# Design review: a minibinder against thiamine phosphate synthase

## The starting design and how it sits

The starting design is a 64-residue minibinder modelled against thiamine phosphate synthase from Bacteroidales. Every structure and binding effect described here is computed rather than measured.

Target sequence: MLKIAITPENIDEKNEAAMVCTLITNGWDRVHLRHPSASPADMRRLIEAIPPQMHTRLVIHDHFDLISRYRLGGLHLNRRCPVAPHGYSGGLSRSCHSIDEVMAGGTMDYVTLSPVFDSISKSGYMAAYSHEELLRLSGAPTKVIALGGVNPERIDFLKRYNFTGFAMLGALPWGENVGRMTDFISRLNKEL

Starting binder sequence: VTVEPGRDYSDAEVRRIFRALLAEVRAEAGDEPEVVLLGFIWRMAAIPPDVARRLYPLFSEEFR

In silico complex, binder last:
């Protein structure tokens, strides 16, 4: 399964670059730098703190003109930034919020489907979509990434359906340290 | 430390290169794990790719 990390809303100026590098060097496929409130200057400082050999693993959600400065891994289209720059031919992904949106297709490398898990359930295994809705993903025209409530304990549920991978934000120890991030990755790898 | 492009290094030599780079990063940036990890990855950008691929397993073990 593809492993995608999404950063918290606020940039951690001290530690985020090290956390991003920890994920990539431990085999995570992409890190989405999602900072809706960050200025272009804030984003440039963050990207420039990350060694250039890692930049092709980075995906941005905002400030798409930064692709002219850095060899980034792609752009993630979303409601704030729904359109790639004219002439862009690099990596593309998009937010989907329903099975119908996933099935509509497009020329994306992958799409995110969110939320897959609902916080209402006490069992922690209840999906926001029915079993029959998730079975429709077998016909998806693009790679589908599970997002929303994804954690190590829920990976076995995802394996029952046509998910190419998952994206994590809240389950990742972003606010802690590289040791805790490494321990989390080791624990997750036991479920994969 | 100096890594020659195209030279065929033994496994023992690669481990010595790893330790030398790590020591240089610590001397320049201090011992904080986040700083050392990031500094080492920055240094690997200047290493020939064939040697850098052999350094990653040692790096992964060091920063577990």
């Amino acid at each position: 399964m593809l492993k995608i990390a999404i950063t918290p809303e606020n940039i951690d100026e001290k530690n985020e670059a090290a956390m991003v590098c920890t994920l990539i060097t431990n085999g995570w496929d992409r890190v989405h730098l999602r900072h809706p409130s960050a200025s272009p200057a804030d984003m440039r400082r963050l990207i420039e703190a990350i060694p250039p050999q890692m930049h092709t693993r980075l995906v941005i959600h905002d400030h798409f003109d930064l692709i002219s400065r850095y060899r980034l891994g792609g752009l993630h289209l979303n409601r704030r930034c729904p359109v790639a720059p004219h002439g862009y031919s690099g990596g593309l992904s998009r937010s989907c919020h329903s099975i119908d949106e996933v099935m509509a297709g497009g020329t994306m490398d992958y799409v995110t489907l969110s939320p897959v898990f609902d916080s209402i359930s006490k069992s922690g295994y209840m999906a926001a979509y029915s079993h029959e809705e998730l079975l429709r993903l077998s016909g998806a025209p693009t790679k589908v990434i599970a997002l929303g409530g994804v954690n190590p304990e829920r990976i076995d549920f995802l394996k029952r359906y046509n998910f190419t991978g998952f994206a994590m934000l809240g389950a990742l120890p972003w606010g802690e340290n590289v040791g805790r991030m490494t321990d989390f990755i080791s624990r997750l790898n036991k479920e994969l | 430390v100096t890594v020659e492009p195209g030279r065929d290094y033994s496994d023992a030599e690669v481990r010595r290169i790893f330790r030398a780079l790590l020591a240089e990063v610590r001397a320049e940036a201090g011992d904080e794990p986040e700083v050392v990890l990031l500094g080492f990855i920055w240094r690997m950008a200047a290493i020939p790719p064939d040697v850098a691929r052999r350094l990653y397993p040692l790096f992964s073990e060091e920063f577990r």

Helix 2 of the binder supplies most of the interface. Its Glu34 and Leu37 lie against target Ala18 and Val178, Leu38 meets target Ala17 and Pro51, and Ile41 and Trp42 cover the target surface around Pro51. From helix 3, Tyr56 and Phe59 rest on target Thr25, while the backbone of Phe63 hydrogen-bonds to target Thr182. All mutations are in the binder, and each is made on the running best and compared with it.

## The Pro51 patch and helix 1

Step 1, W42M, replaces a tryptophan that lies along target Ala49, Ile50, Pro51 and Pro52 and hydrogen-bonds to the Ala49 backbone. The mutation is predicted to impair binding, so Trp42 stays. The variant cannot be placed reliably on the target, perhaps because methionine offers neither the flat face of the indole nor its NH donor.

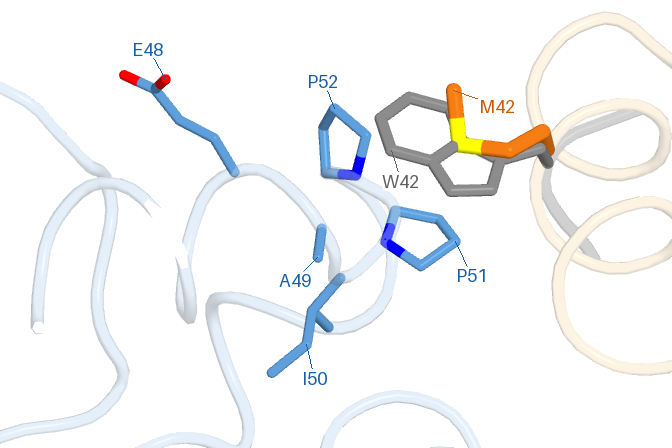
W42M laid onto the earlier design's pose, with the old side chain gray, the new one orange and target Glu48 to Pro52 blue. Throughout, dashed lines are the polar contacts of just the one model drawn; a bond that most other predictions lack is treated as absent in the text.

Step 2, I17L, alters a helix 1 residue with no consistent target contact. Predicted binding is about the same, and the starting design remains the running best. Leucine also stays clear of the target, as might be expected of a conservative swap away from the interface.

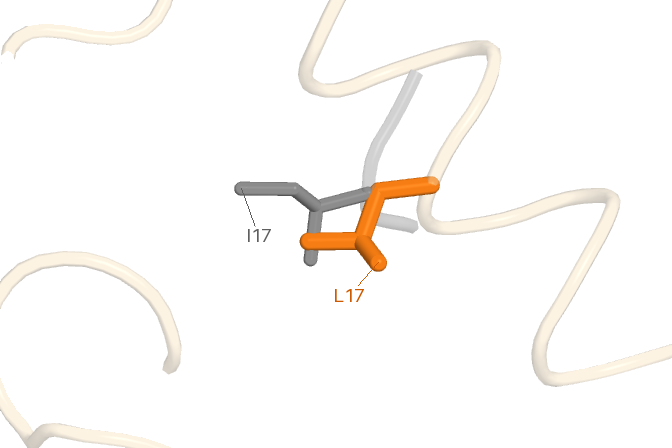
I17L, with no target residue near enough to draw.

## Helix 2 against Ala18 and Cys21

In step 3, E34N changes the glutamate that touches target Ala18 and Val178 and hydrogen-bonds to the Val178 backbone. This is expected to enhance affinity, and the variant becomes the running best. Asn34 keeps the backbone bond and adds one to target Asn15. Elsewhere, binder Leu38 gains target Ala18, and binder Phe59 leaves target Thr25. A short, neutral amide that both donates and accepts hydrogen bonds probably suits these partners better than a carboxylate.

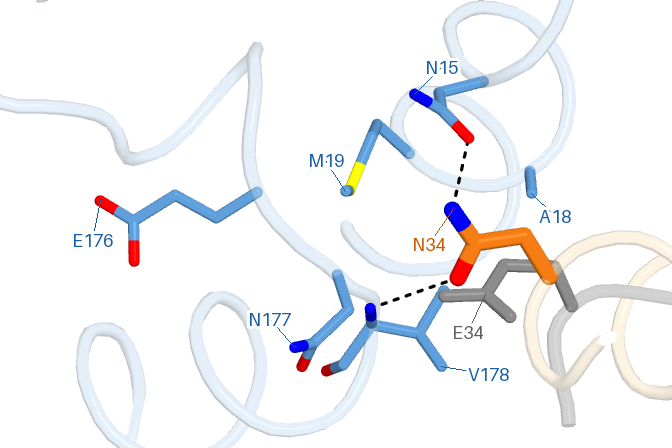
E34N beside target Asn15, Ala18 and Val178.

Step 4, I41V, trims a carbon from the side chain sitting among target Cys21, Pro51 and Met54. It is predicted to improve binding and is carried forward. Valine touches the same residues, while binder Asn34 gains target Ala18, Leu37 reaches target Thr22 and Ser60 hydrogen-bonds to target Asn26, though Leu38 loses target Ala18. The smaller side chain may let the binder settle more snugly.

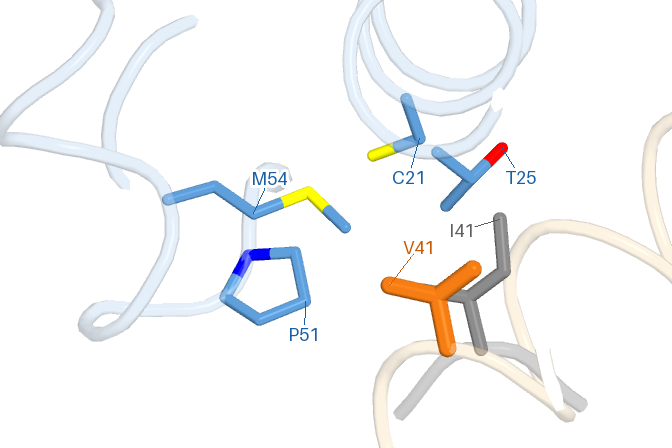
I41V among target Cys21, Thr25, Pro51 and Met54.

Step 5, N34E, restores glutamate in place of an asparagine that now contacts target Ala18 and Asn177 and hydrogen-bonds to target Asn15 and the backbones of Glu176 and Val178. The reversal is expected to reduce affinity and is dropped. Glu34 finds no lasting contact, and binder Leu37 loses target Thr22. Extra length and charge are plausible causes, in agreement with step 3.

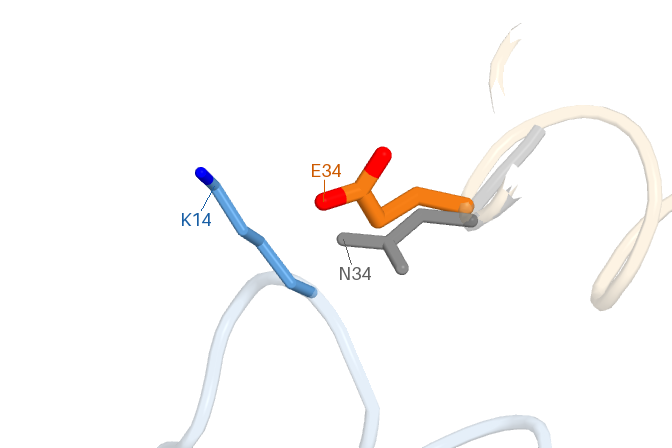
N34E near target Lys14, with the old binder laid onto the new pose.

Step 6, N34S, puts a hydroxyl in place of the amide bridging target Asn15 and the Glu176 to Val178 stretch. Serine is predicted to impair binding, so Asn34 stays. Only the bond to Asn15 survives at this position, and binder Leu37 again loses target Thr22. Serine seems too short to span both sides of the site.

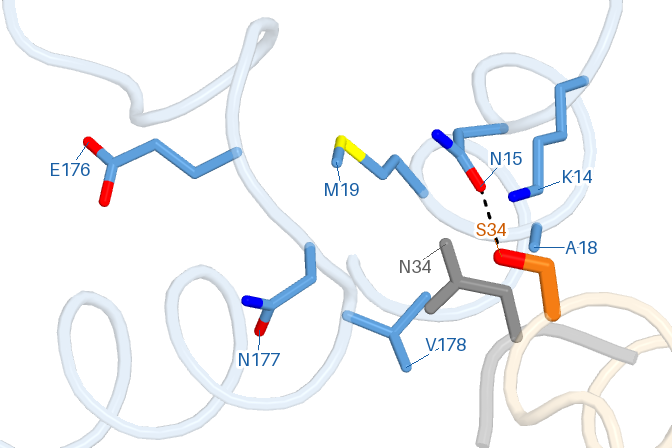
N34S with target Asn15, Ala18 and Glu176 to Val178.

## Around target Gln53 and Pro51

Step 7, M44S, replaces a methionine that only grazes target Gln53. The mutation is expected to enhance affinity and joins the running best. Ser44 hydrogen-bonds to Gln53, as does the backbone of binder Val41. A small polar group likely makes a better partner for the glutamine amide than a long, nonpolar chain.

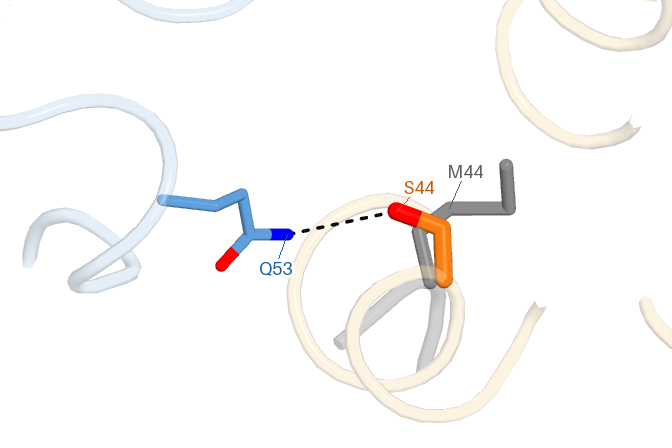
M44S next to target Gln53.

In step 8, V41H brings an imidazole to the position where valine meets target Cys21, Pro51 and Met54. It is predicted to impair binding severely, and Val41 is retained. Histidine keeps Cys21, Met54 and the backbone bond to target Gln53, but trades Pro51 for target Thr25, while binder Leu37 loses Cys21. The ring is probably too bulky for this largely nonpolar spot, and its polarity may add to the cost.

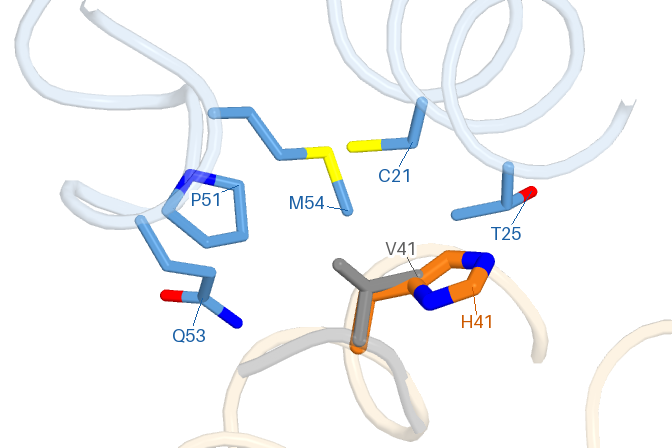
V41H among target Cys21, Thr25, Pro51, Gln53 and Met54.

Step 9, W42Y, substitutes a different aromatic for the indole covering target Ala49 to Pro52. Tyrosine is expected to reduce affinity and is not kept. It touches Pro51 and Pro52 but loses Ala49, Ile50 and the backbone hydrogen bond. Target Cys21 also gains contact with binder Leu38 and loses it with Val41. The smaller ring apparently covers too little of the patch and holds its donor in a different place.

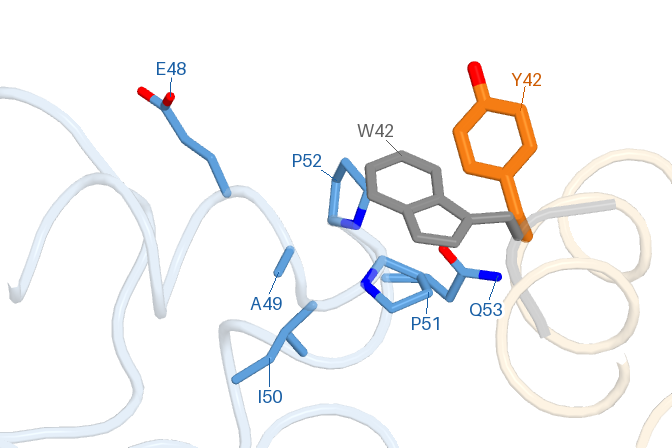
W42Y along target Glu48 to Gln53.

## The Asn15 and Val178 site and the Cys21 patch

Step 10, N34Q, lengthens by one methylene the amide that bonds to target Asn15 and the Val178 backbone and rests on target Ala18 and Asn177. The expected reduction in affinity is large, and the running best is unchanged. Gln34 retains only Ala18. Farther off, binder Trp42 loses its packing against target Ala49, Ser44 its bond to target Gln53, and Phe63 its contact with target Val178. Since the functional group is the same, reach is the likely problem.

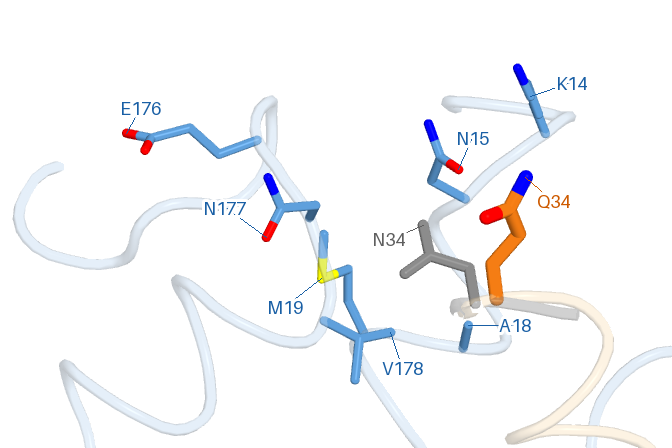
N34Q near target Asn15, Ala18, Asn177 and Val178.

Step 11, N34G, removes the side chain lying between target Asn15 and Val178 altogether. This is predicted to impair binding greatly, so asparagine remains. Glycine merely brushes target Ala18 and Val178, with no hydrogen bond, and binder Phe63 loses Val178. The missing bonds probably account for much of the effect, and a more flexible helix may contribute.

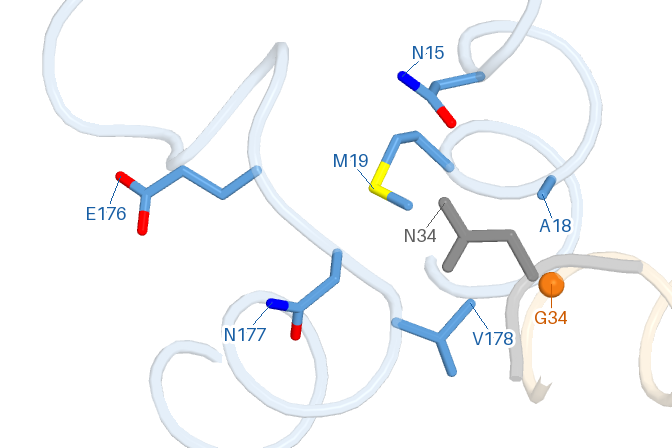
N34G with target Asn15, Ala18 and Val178.

With V41F, step 12 places a nonpolar ring where valine contacts target Cys21, Pro51 and Met54. Phenylalanine is expected to reduce affinity sharply and is set aside. Like histidine, it exchanges Pro51 for target Thr25 and separates binder Leu37 from Cys21. Binder Asn34 also loses target Asn177, and Phe63 loses target Val178. Both rings fare badly and valine outranks isoleucine, which points to size as the main constraint.

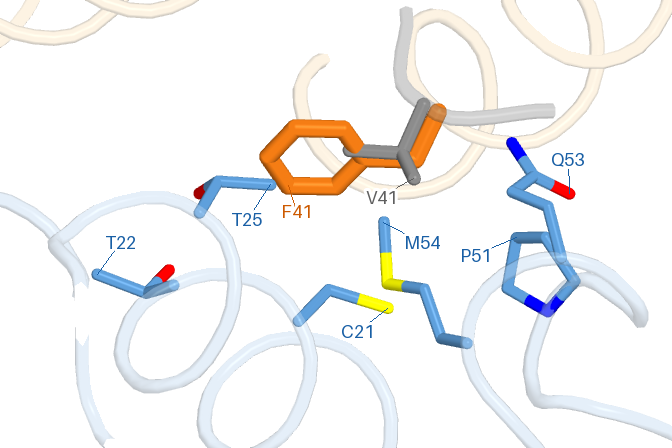
V41F among target Cys21, Thr22, Thr25, Pro51 and Met54.

## The Gln53 rim and an outer loop

Step 13, A45G, takes the methyl group from an alanine in marginal contact with target Gln53. The change is predicted to improve binding, giving a new running best. Gly45 is just as marginal, while binder Tyr56 gains target Met54 and Ser60 loses its bond to target Asn26. A small shift in seating is possible, but these contacts do not clearly explain the gain.

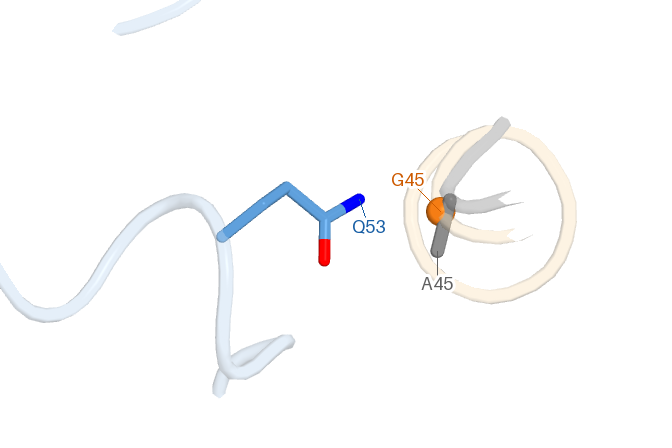
A45G beside target Gln53.

Step 14, D8R, reverses the charge of a loop residue that has no regular partner on the target. Expected affinity is essentially unchanged, and Asp8 stays. Arginine finds no partner either, so the position is probably too remote for its charge to matter.

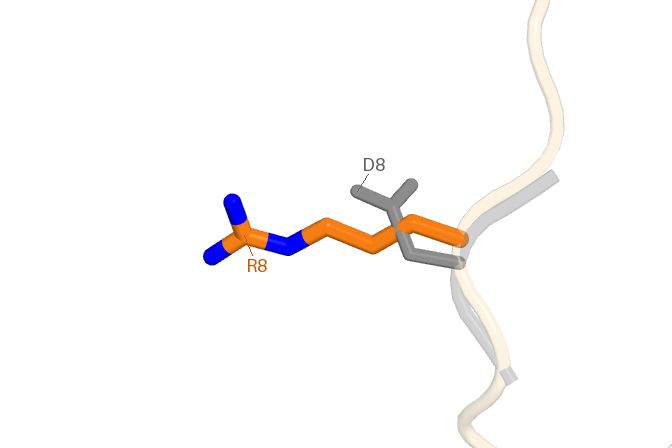
D8R, with no target residue within drawing distance.

## The face and flanks of helix 2

In step 15, L38E replaces the leucine lying against target Ala17, Ala18 and Pro51. Glutamate is predicted to impair binding heavily, and leucine is kept. No dependable bound arrangement emerges for the variant. A likely reason is the cost of burying a carboxylate against nonpolar side chains that cannot compensate for its charge.

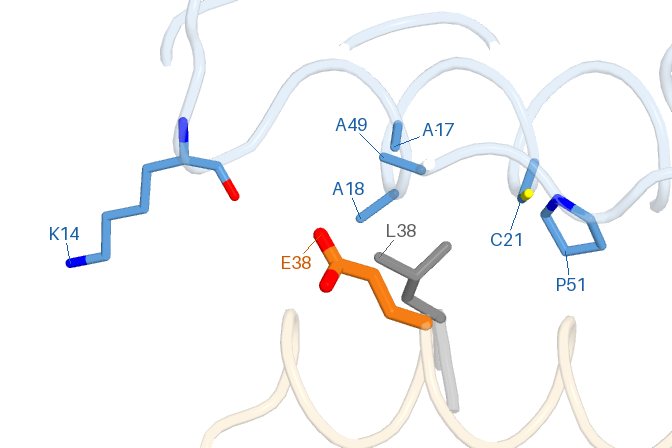
L38E laid onto the earlier design's pose, near target Ala17, Ala18 and Pro51.

Step 16, F40L, changes a phenylalanine that makes no sustained contact with the target. The mutation is expected to enhance affinity and is carried forward. Leu40 does not engage the target either, but the hydrogen bond from binder Ser60 to target Asn26 returns. The effect may be indirect, through the way the binder's helices pack together.

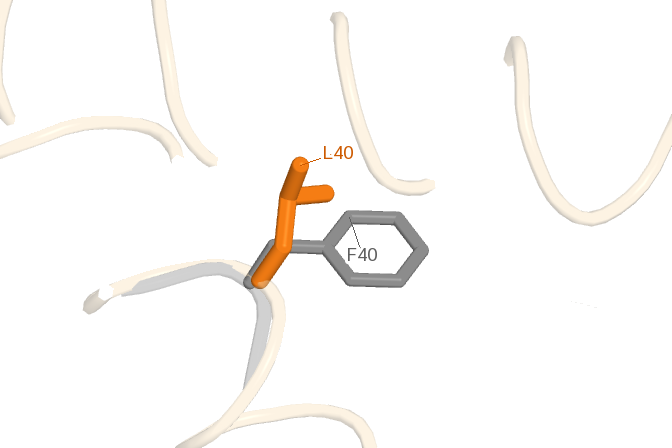
F40L, with no target residue close enough to appear.

Step 17, P33F, replaces a proline early in helix 2 that just skims target Val178. Predicted binding is far weaker, so Pro33 stays. The variant's position on the target is uncertain, leaving no contacts to explain the result. Proline may help define the start of the helix, or the large ring may crowd the site of neighbouring Asn34.

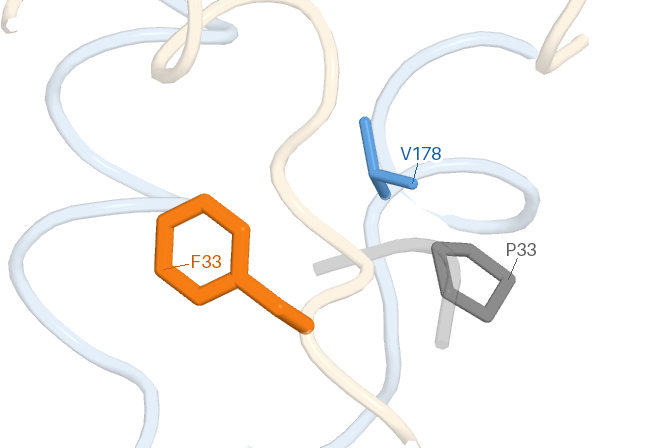
P33F laid onto the earlier design's pose, beside target Val178.

Step 18, W42F, puts a phenyl ring in place of the indole that spans target Ala49 to Pro52 and bonds to the Ala49 backbone. It is expected to reduce affinity greatly, and Trp42 is retained. The variant has no trustworthy placement on the target. Taken with methionine and tyrosine, this suggests that the patch needs the breadth of the indole, its well-placed NH, or both.

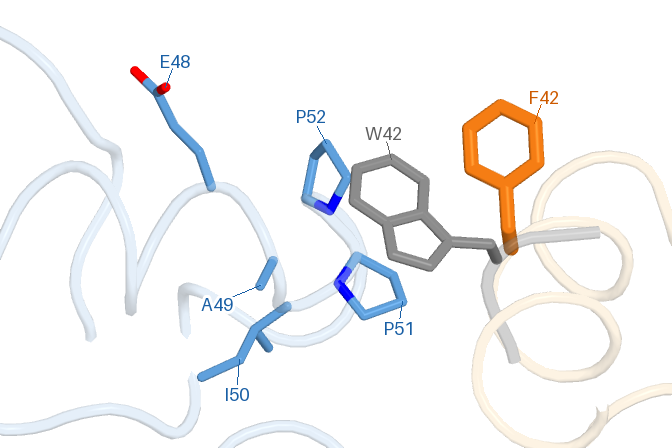
W42F with target Glu48 to Pro52.

## The whole interface

The best design overall comes from step 16 and carries E34N, F40L, I41V, M44S and A45G. It is predicted to bind far better than the starting design, and its interface is modelled with confidence.

Final binder sequence: VTVEPGRDYSDAEVRRIFRALLAEVRAEAGDEPNVVLLGLVWRSGAIPPDVARRLYPLFSEEFR

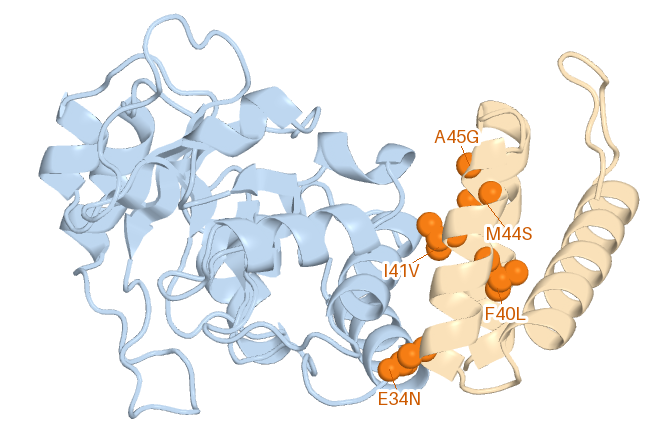
The final complex, with the target pale blue, the binder pale orange and the side chains that differ from the start as orange spheres.

The predictions favor a binder that presents a nonpolar face of helix 2 to this target. Leu37 lies on target Ala18, Cys21, Thr22 and Val178, and Leu38 on target Ala17, Ala18 and Pro51. Position 41 does best with a compact valine against target Cys21, Pro51 and Met54, and position 42 with a tryptophan that covers target Ala49 to Pro52 and bonds to the backbone there.

Short, neutral polar side chains are favored at either end of that face: Asn34 for target Asn15 and the Val178 backbone, and Ser44 for target Gln53. Pro33, Leu40 and Gly45 are preferred to the alternatives tried, despite little or no direct contact. Helix 3, untested by mutation, adds Tyr56 on target Thr25 and Met54, Ser60 on target Asn26 and Phe63 on target Val178, while the terminal Arg64 reaches target Thr182 and Ser186.

The predictions argue against a longer, smaller or acidic residue at binder position 34, a carboxylate at 38, bulky rings at 33 or 41, and a smaller substitute for the tryptophan at 42.